The target is the B5 domain of the phenylalanine--tRNA ligase beta subunit from Mycoplasmoides gallisepticum, and the binder is a nanobody.

Target sequence: EYHQQVKVNYDKIRSLLGSMNYLPDAMIQKSLTDLGFLVEDDLVYVPSYRNDIYNWQDLVEELLKILNINLFQP

Starting nanobody: QVQLQESGGGLVEAGGSLRLSCLGSGLLSDLLLTGWFRQAPGKEREFVASITSGGRYINYADSVKGRFTISRDNAKNTVYLQMSSLKPEDTAVYYCAGIDGFARKVWGQGTQVTVSS

Co-folded model of the target and the binder:
């Protein structure tokens, strides 16, 4: 069950992920789907049990975690 | 652009503790990432710890794991570095740093930490 949606821009996500310039949309989408989000193009639907996800920046935090990215030590 | 200001530095004996604070001129939660670096005289600035704006992902340098803890208090708009079991080699200027929504690094002025033997 999903209680909100977040619109994302994949180019902005890649930009904030730094050296991941070759990260295809499909890999970002798979990472989000693995985390329990429903992804339809640029709309990401948030599961009802995730009360801590409000915006695309929250999704970037999740991506940094699952991809094990340290932006201060690339 | 957010400006960062550190506080809490000082002189402390080896084995002691200090808590550093980083306060932003704007909301620290608007930064993607906030963290700490340090620079000893004659050395390059080195990463210490980082925390994401939501607190969901934390990283430490190996040299401080188990001794330092980074945390945040969004109600006070502050990120902390709790330093314990301090050693003389922890002596450095400690800088608060951030990554903004444009992937730019922002830096504070620094606070001196001196650990005496």
């Amino acid at each position: 069950e999903y209680h909100q949606q977040v619109k994302v821009n994949y180019d902005k996500i890649r930009s904030l992920l730094g050296s991941m310039n070759y990260l295809p949309d499909a890999m970002i989408q798979k990472s989000l789907t693995d985390l329990g989000f429903l992804v339809e193009d640029d709309l990401v639907y948030v599961p009802s049990y995730r009360n801590d996800i409000y915006n695309w920046q929250d999704l970037v935090e999740e991506l940094l975690k699952i991809l094990n990215i340290n932006l201060f030590q690339p | 652009q957010v400006q960062l200001q550190e506080s809490g530095g000082g002189l402390v004996e080896a084995g002691g503790s200090l808590r550093l604070s980083c306060l932003g001129s704007g909301l620290l939660s608007d930064l993607l990432l906030t963290g700490w670096f340090r620079q000893a005289p004659g050395k390059e600035r080195e990463f210490v710890a980082s925390i994401t704006s939501g607190g969901r992902y934390i990283n430490y340098a190996d040299s401080v794991k188990g001794r330092f803890t980074i945390s945040r208090d969004n109600a006070k708009n502050t990120v902390y570095l709790q330093m314990s079991s301090l050693k003389p080699e922890d002596t450095a200027v400690y800088y608060c740093a951030g990554i903004d929504g444009f992937a730019r690094k922002v830096w504070g002025q620094g606070t001196q930490v001196t650990v005496s033997s």

The site spans helical residues, including Lys12, Leu16 and much of Trp56 to Lys65, and loops around Asp52 and from Asn68 to Gln73. Numbering runs sequentially along each chain, not by an antibody scheme.

All structures and binding changes here come from computation, and none has been checked by experiment. Each mutant is made from, and compared with, the best design so far, called the template. Changes are always in the nanobody.

Problem: What does changing alanine 103 to valine in CDR3 do?

Solution: Predicted affinity falls sharply. Ala103 only grazes the target's Ser15 and Leu16, and the mutant has no reliable bound structure. A branched side chain may not fit here.

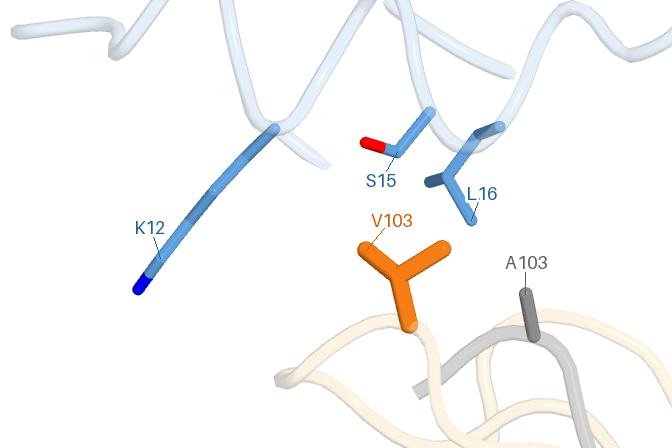
Alanine 103 to valine near Lys12, Ser15 and Leu16, with the old side chain gray, the new one orange and target residues blue. In every panel, a dashed line is a polar contact in that particular model; the description keeps to bonds found in a majority of the models.

Problem: How does glycine 101 to leucine, also in CDR3, fare?

Solution: It is predicted to stabilize the complex and becomes the template. Glycine hardly reaches the target's Leu16, whereas leucine rests against the target's Gln57, probably burying more surface. The binder's Leu32, Leu33 and Arg56 also gain packing against Leu16, Leu71 and Glu62, respectively.

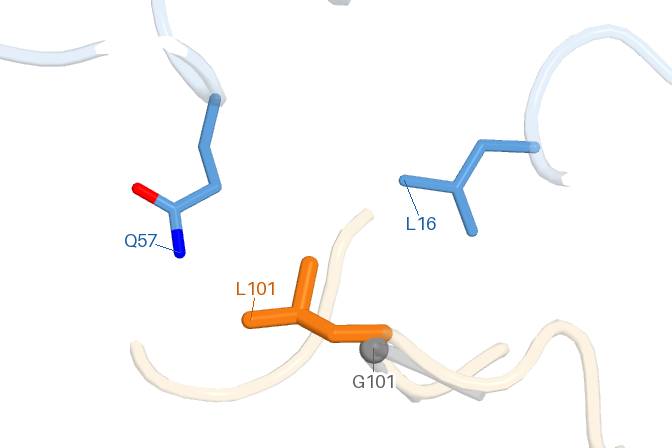
Glycine 101 to leucine, with target Leu16 and Gln57.

Problem: What about isoleucine 99 to arginine in CDR3?

Solution: Predicted affinity is lower. Arginine keeps isoleucine's contacts with the target's Leu71 and Phe72 and adds a hydrogen bond to the Leu71 backbone, but the binder's Ala97 loses Phe72. The new bond may not repay placing a charge against a greasy patch.

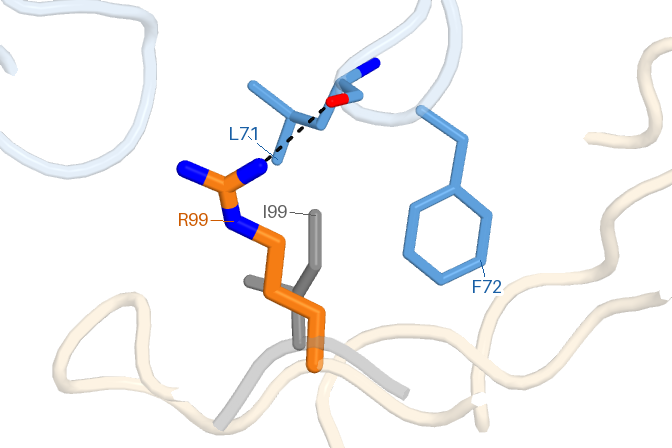
Isoleucine 99 to arginine, with target Leu71 and Phe72.

Problem: What happens with threonine 52 to asparagine, leucine 101 to aspartate and phenylalanine 102 to valine together?

Solution: The mutant is far less likely to bind, by the model, and finds no dependable placement. In the template, Thr52 in CDR2 hydrogen-bonds to the target's Glu61, while in CDR3 Leu101 leans on Gln57 and Phe102 skims Lys12 and Leu16. No single change can be blamed.

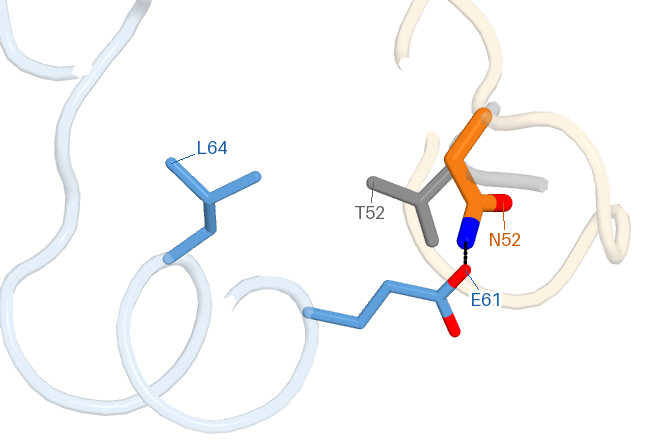
Threonine 52 to asparagine, with target Glu61 and Leu64.

Problem: What does alanine 103 to valine do now that Leu101 is present?

Solution: It is again computed to be highly unfavorable. Alanine's light touch on the target's Ser15 and Leu16 gives way to an uncertain structure, suggesting that even a marginal position can be short of room.

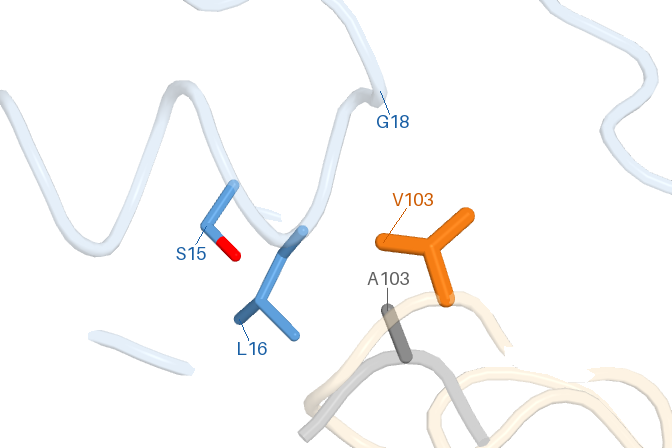
Alanine 103 to valine, with target Ser15, Leu16 and Gly18.

Problem: How does arginine 56 to lysine in CDR2 compare?

Solution: Predicted affinity drops steeply. Despite the target's Arg50 nearby, the binder's Arg56 forms salt bridges with Asp52, Asp58, Glu61 and Glu62 and hydrogen-bonds to the Asp52 backbone. Lysine yields no convincing complex. It keeps the charge, but presumably cannot bridge the cluster as arginine's broad guanidinium group does.

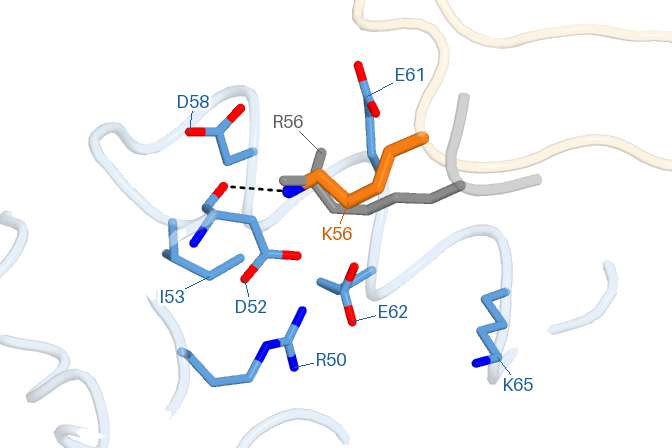
Arginine 56 to lysine, with target Arg50, Asp52, Asp58, Glu61 and Glu62.

Problem: What follows from tyrosine 57 to proline in CDR2?

Solution: This is predicted to destabilize the complex greatly. Tyrosine lies against the target's Leu64, Lys65 and Asn68, hydrogen-bonding to the last. The proline mutant cannot be placed with confidence, perhaps because it removes the aromatic ring and constrains the backbone.

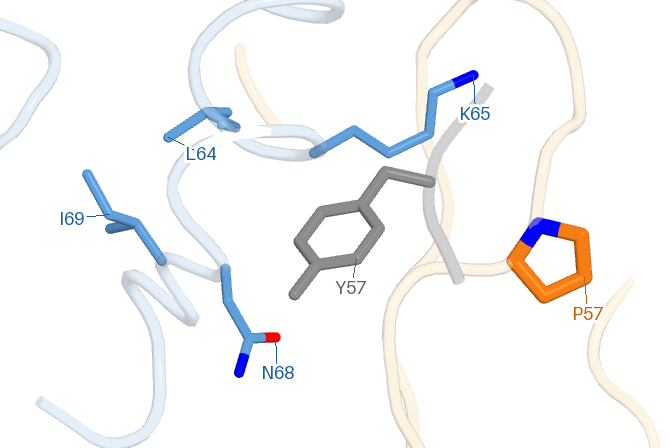
Tyrosine 57 to proline, laid onto the earlier design's pose, with target Leu64, Lys65, Asn68 and Ile69.

Problem: What does glycine 54 to arginine in CDR2 bring?

Solution: Predicted affinity is about unchanged, and the template stays. Arginine keeps glycine's backbone hydrogen bond to the target's Glu61, adds a salt bridge to Asp58, and packs against the target's Tyr54 and Glu61. These contacts do not explain the lack of gain.

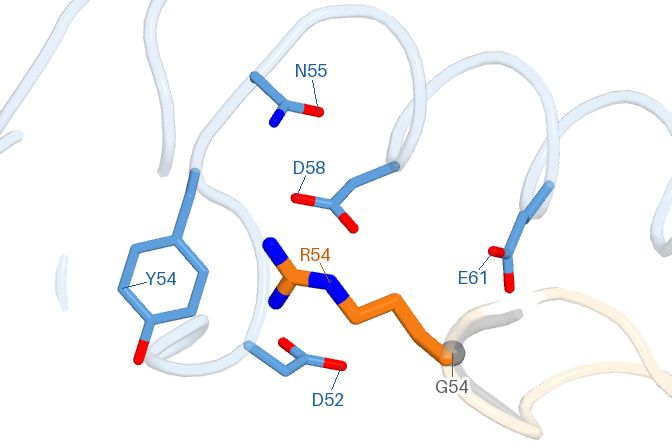
Glycine 54 to arginine, with target Tyr54, Asp58 and Glu61.

Problem: And serine 53 to arginine, one position earlier?

Solution: Predicted affinity rises, making this the new template. Serine scarcely meets the target's Glu61, but arginine hydrogen-bonds to Asn55, lies along Gln57 and forms a salt bridge with Asp58. The binder's Arg56 trades its own Asp58 salt bridge for a bond to that residue's backbone, and the backbones of Gly55 and Arg56 now bond to Glu61. A long cation seems to suit this acidic surface when it has the right reach.

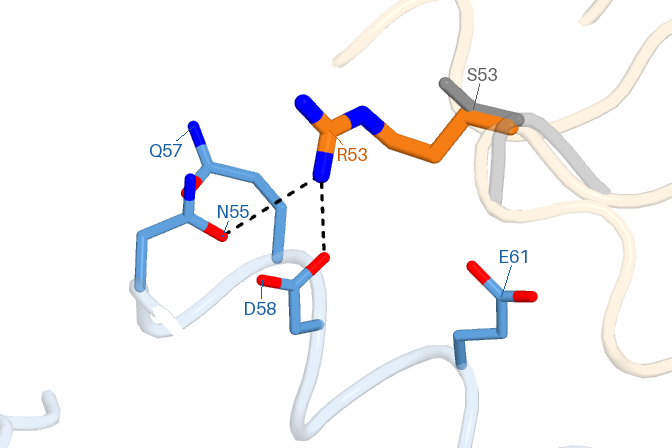
Serine 53 to arginine, with target Asn55, Gln57, Asp58 and Glu61.

Problem: What comes of combining leucine 32 to isoleucine, tyrosine 57 to phenylalanine and isoleucine 99 to arginine?

Solution: The combination is computed to be unfavorable. In CDR1, Ile32 keeps the target's Val60 but loses Leu64. Phe57 packs as tyrosine did, without the hydroxyl to bond to Asn68. Arg99 bonds to the Leu71 backbone, but it and Ala97 both lose Phe72. Arg99 lowered predicted affinity alone, though its share here is unknown.

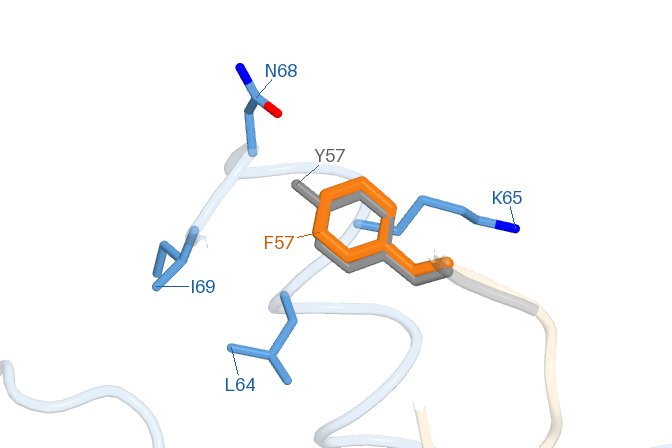
Tyrosine 57 to phenylalanine, with target Leu64, Lys65, Asn68 and Ile69.

Problem: What comes of combining leucine 33 to alanine, asparagine 59 to glutamine and glycine 98 to alanine?

Solution: This mutant is more likely to bind, by the model, and takes over as template. The changed positions keep their partners: Ala33 in CDR1 touches the target's Phe72, Gln59 in CDR2 meets Asn70, and Ala98 in CDR3 just brushes Phe72. Elsewhere, the binder's Leu32 gains Leu71, Arg56 regains its Asp58 salt bridge, and Tyr57 bonds to the Ile69 backbone. The interface may settle more snugly, but the credit cannot be divided.

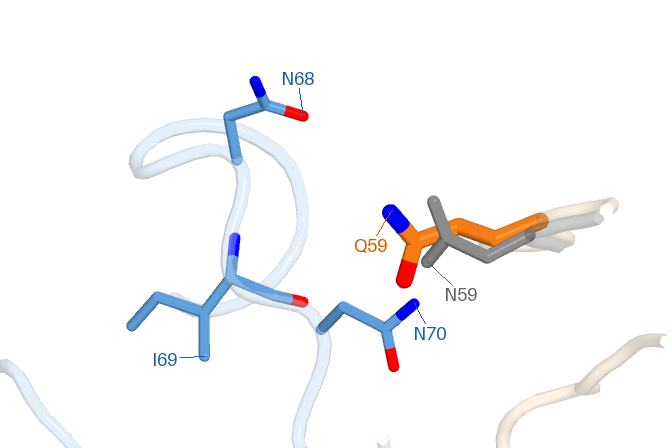
Asparagine 59 to glutamine, with target Asn68, Ile69 and Asn70.

Problem: What is the effect of glycine 35 to lysine in CDR1?

Solution: Predicted affinity is far lower. Gly35 sits just within reach of the target's Phe72, and lysine leaves the binding mode unresolved. A long side chain may crowd the space around that ring.

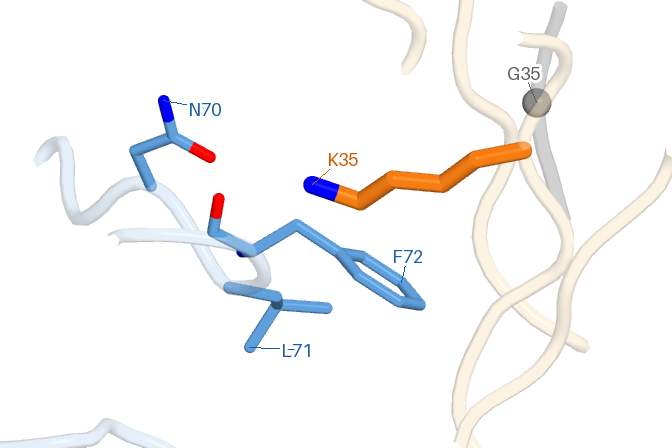
Glycine 35 to lysine, with target Asn70, Leu71 and Phe72.

Problem: How does glycine 35 to tyrosine behave?

Solution: It too is predicted to destabilize the complex severely. Glycine's faint contact with the target's Phe72 is again replaced by no trustworthy structure. Since charged and aromatic replacements fare alike, bulk is the likelier cause.

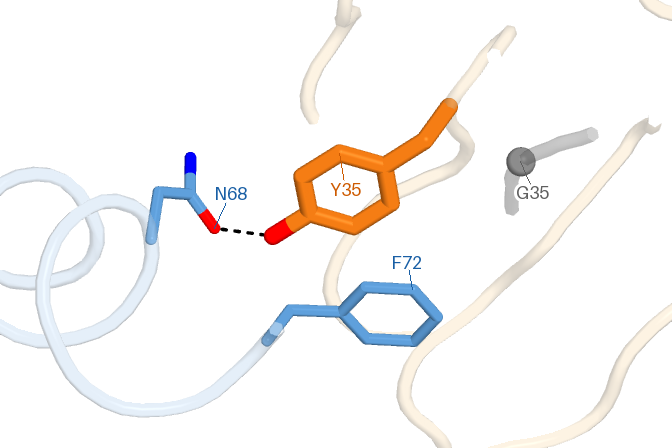
Glycine 35 to tyrosine, with target Asn68 and Phe72.

Problem: What about aspartate 100 to isoleucine in CDR3?

Solution: Predicted affinity falls a long way. Aspartate only skirts the target's Leu16, and isoleucine makes no lasting contact. Yet hydrogen bonds vanish elsewhere, from the binder's Gly55 to Glu61, Tyr57 to Ile69 and Leu101 to Lys12. Asp100 may help by shaping its loop.

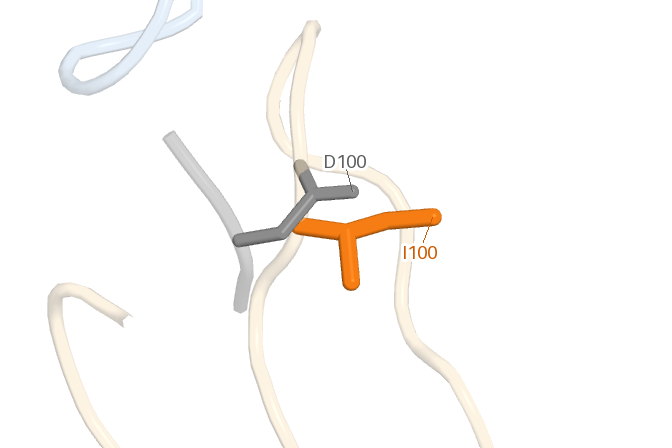
Aspartate 100 to isoleucine, with the old binder laid onto the new pose and no target residue close enough to draw.

Problem: What does arginine 56 to aspartate do?

Solution: The change is computed to be strongly unfavorable. Arginine's salt bridges disappear, and aspartate faces like charges on the target's Asp52 and Glu62. The binder's Arg53 picks up a salt bridge to Glu61, apparently too little to compensate.

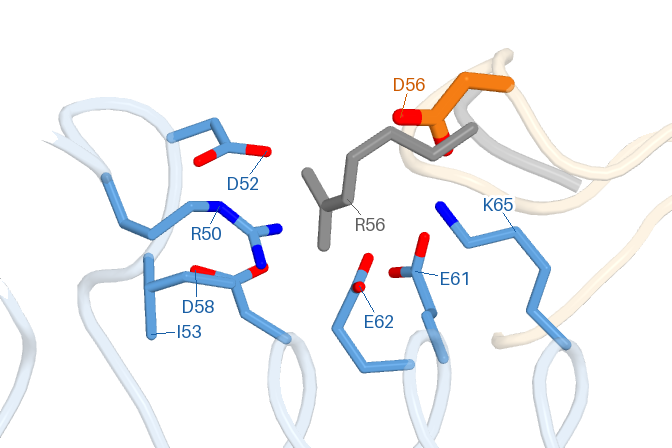
Arginine 56 to aspartate, with target Asp52, Asp58, Glu61 and Glu62.

Problem: What does arginine 56 to alanine do?

Solution: The mutant is much less likely to bind, by the model. Of arginine's network, only the backbone hydrogen bond to the target's Glu61 remains, and the binder's Leu32 slips off Leu64. Alanine brings no repulsion, so losing arginine's contacts appears costly in itself.

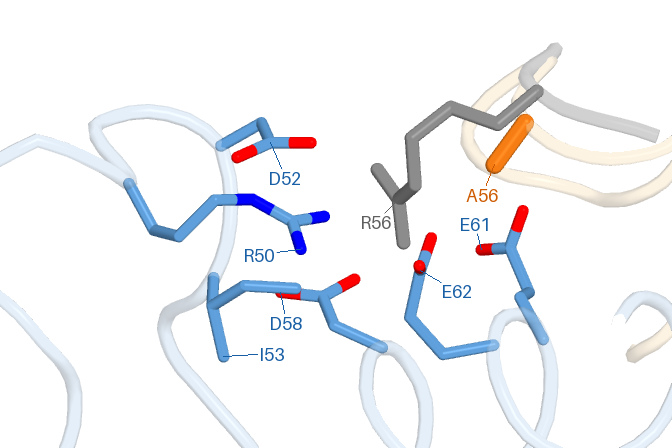
Arginine 56 to alanine, with target Asp52, Asp58, Glu61 and Glu62.

Problem: What does arginine 56 to glycine do?

Solution: Predicted affinity is again much lower. Glycine gives up the whole network and merely grazes the target's Lys65. The binder's Leu32 loses Leu64, while Gly55 and Leu101 lose their backbone bonds. Every replacement tried points to a need for arginine's shape as well as its charge.

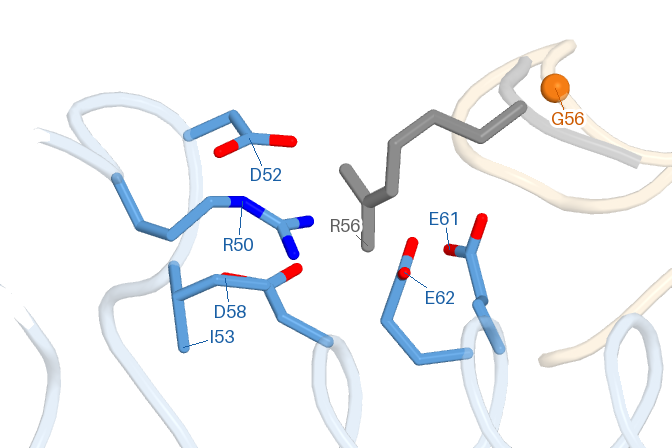
Arginine 56 to glycine, with target Asp52, Asp58, Glu61 and Glu62.

The best design carries leucine 33 to alanine, serine 53 to arginine, asparagine 59 to glutamine, glycine 98 to alanine and glycine 101 to leucine. Its predicted affinity is far higher than the starting nanobody's, and its interface is modelled with confidence.

Final nanobody: QVQLQESGGGLVEAGGSLRLSCLGSGLLSDLLATGWFRQAPGKEREFVASITRGGRYIQYADSVKGRFTISRDNAKNTVYLQMSSLKPEDTAVYYCAAIDLFARKVWGQGTQVTVSS

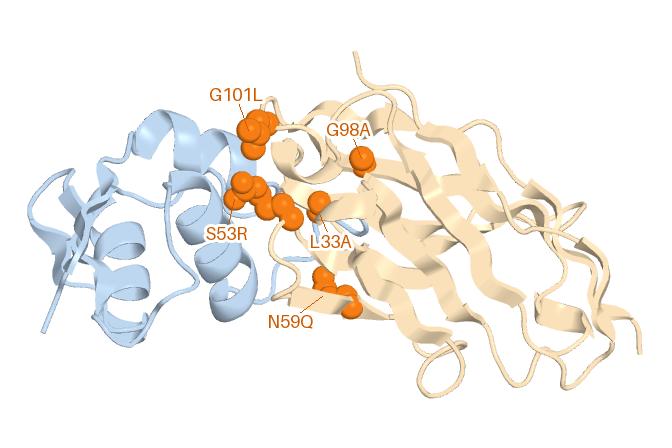
The final complex, target pale blue and binder pale orange, with side chains that differ from the start as orange spheres.

So what does this target want? At its acidic cluster of Asp52, Asp58, Glu61 and Glu62, the predictions favor arginine at binder positions 56 and 53, with Thr52 and the CDR2 backbone hydrogen-bonding to Glu61.

They also favor covering its nonpolar surface. The target's Phe72 is surrounded by the binder's Ala33, Phe37, Phe47, Ser50, Ala97 and Ile99. The binder's Leu32 meets Leu16, Val60, Leu64 and Leu71, Leu101 rests on Gln57, and Tyr57 offers a ring to Leu64 and Lys65 and a hydroxyl to Asn68.

The predictions argue against replacing the binder's Arg56, even with lysine, and against bulk at 35, proline at 57, arginine at 99, isoleucine at 100 and valine at 103. A residue that hardly touches the target is not necessarily free to change.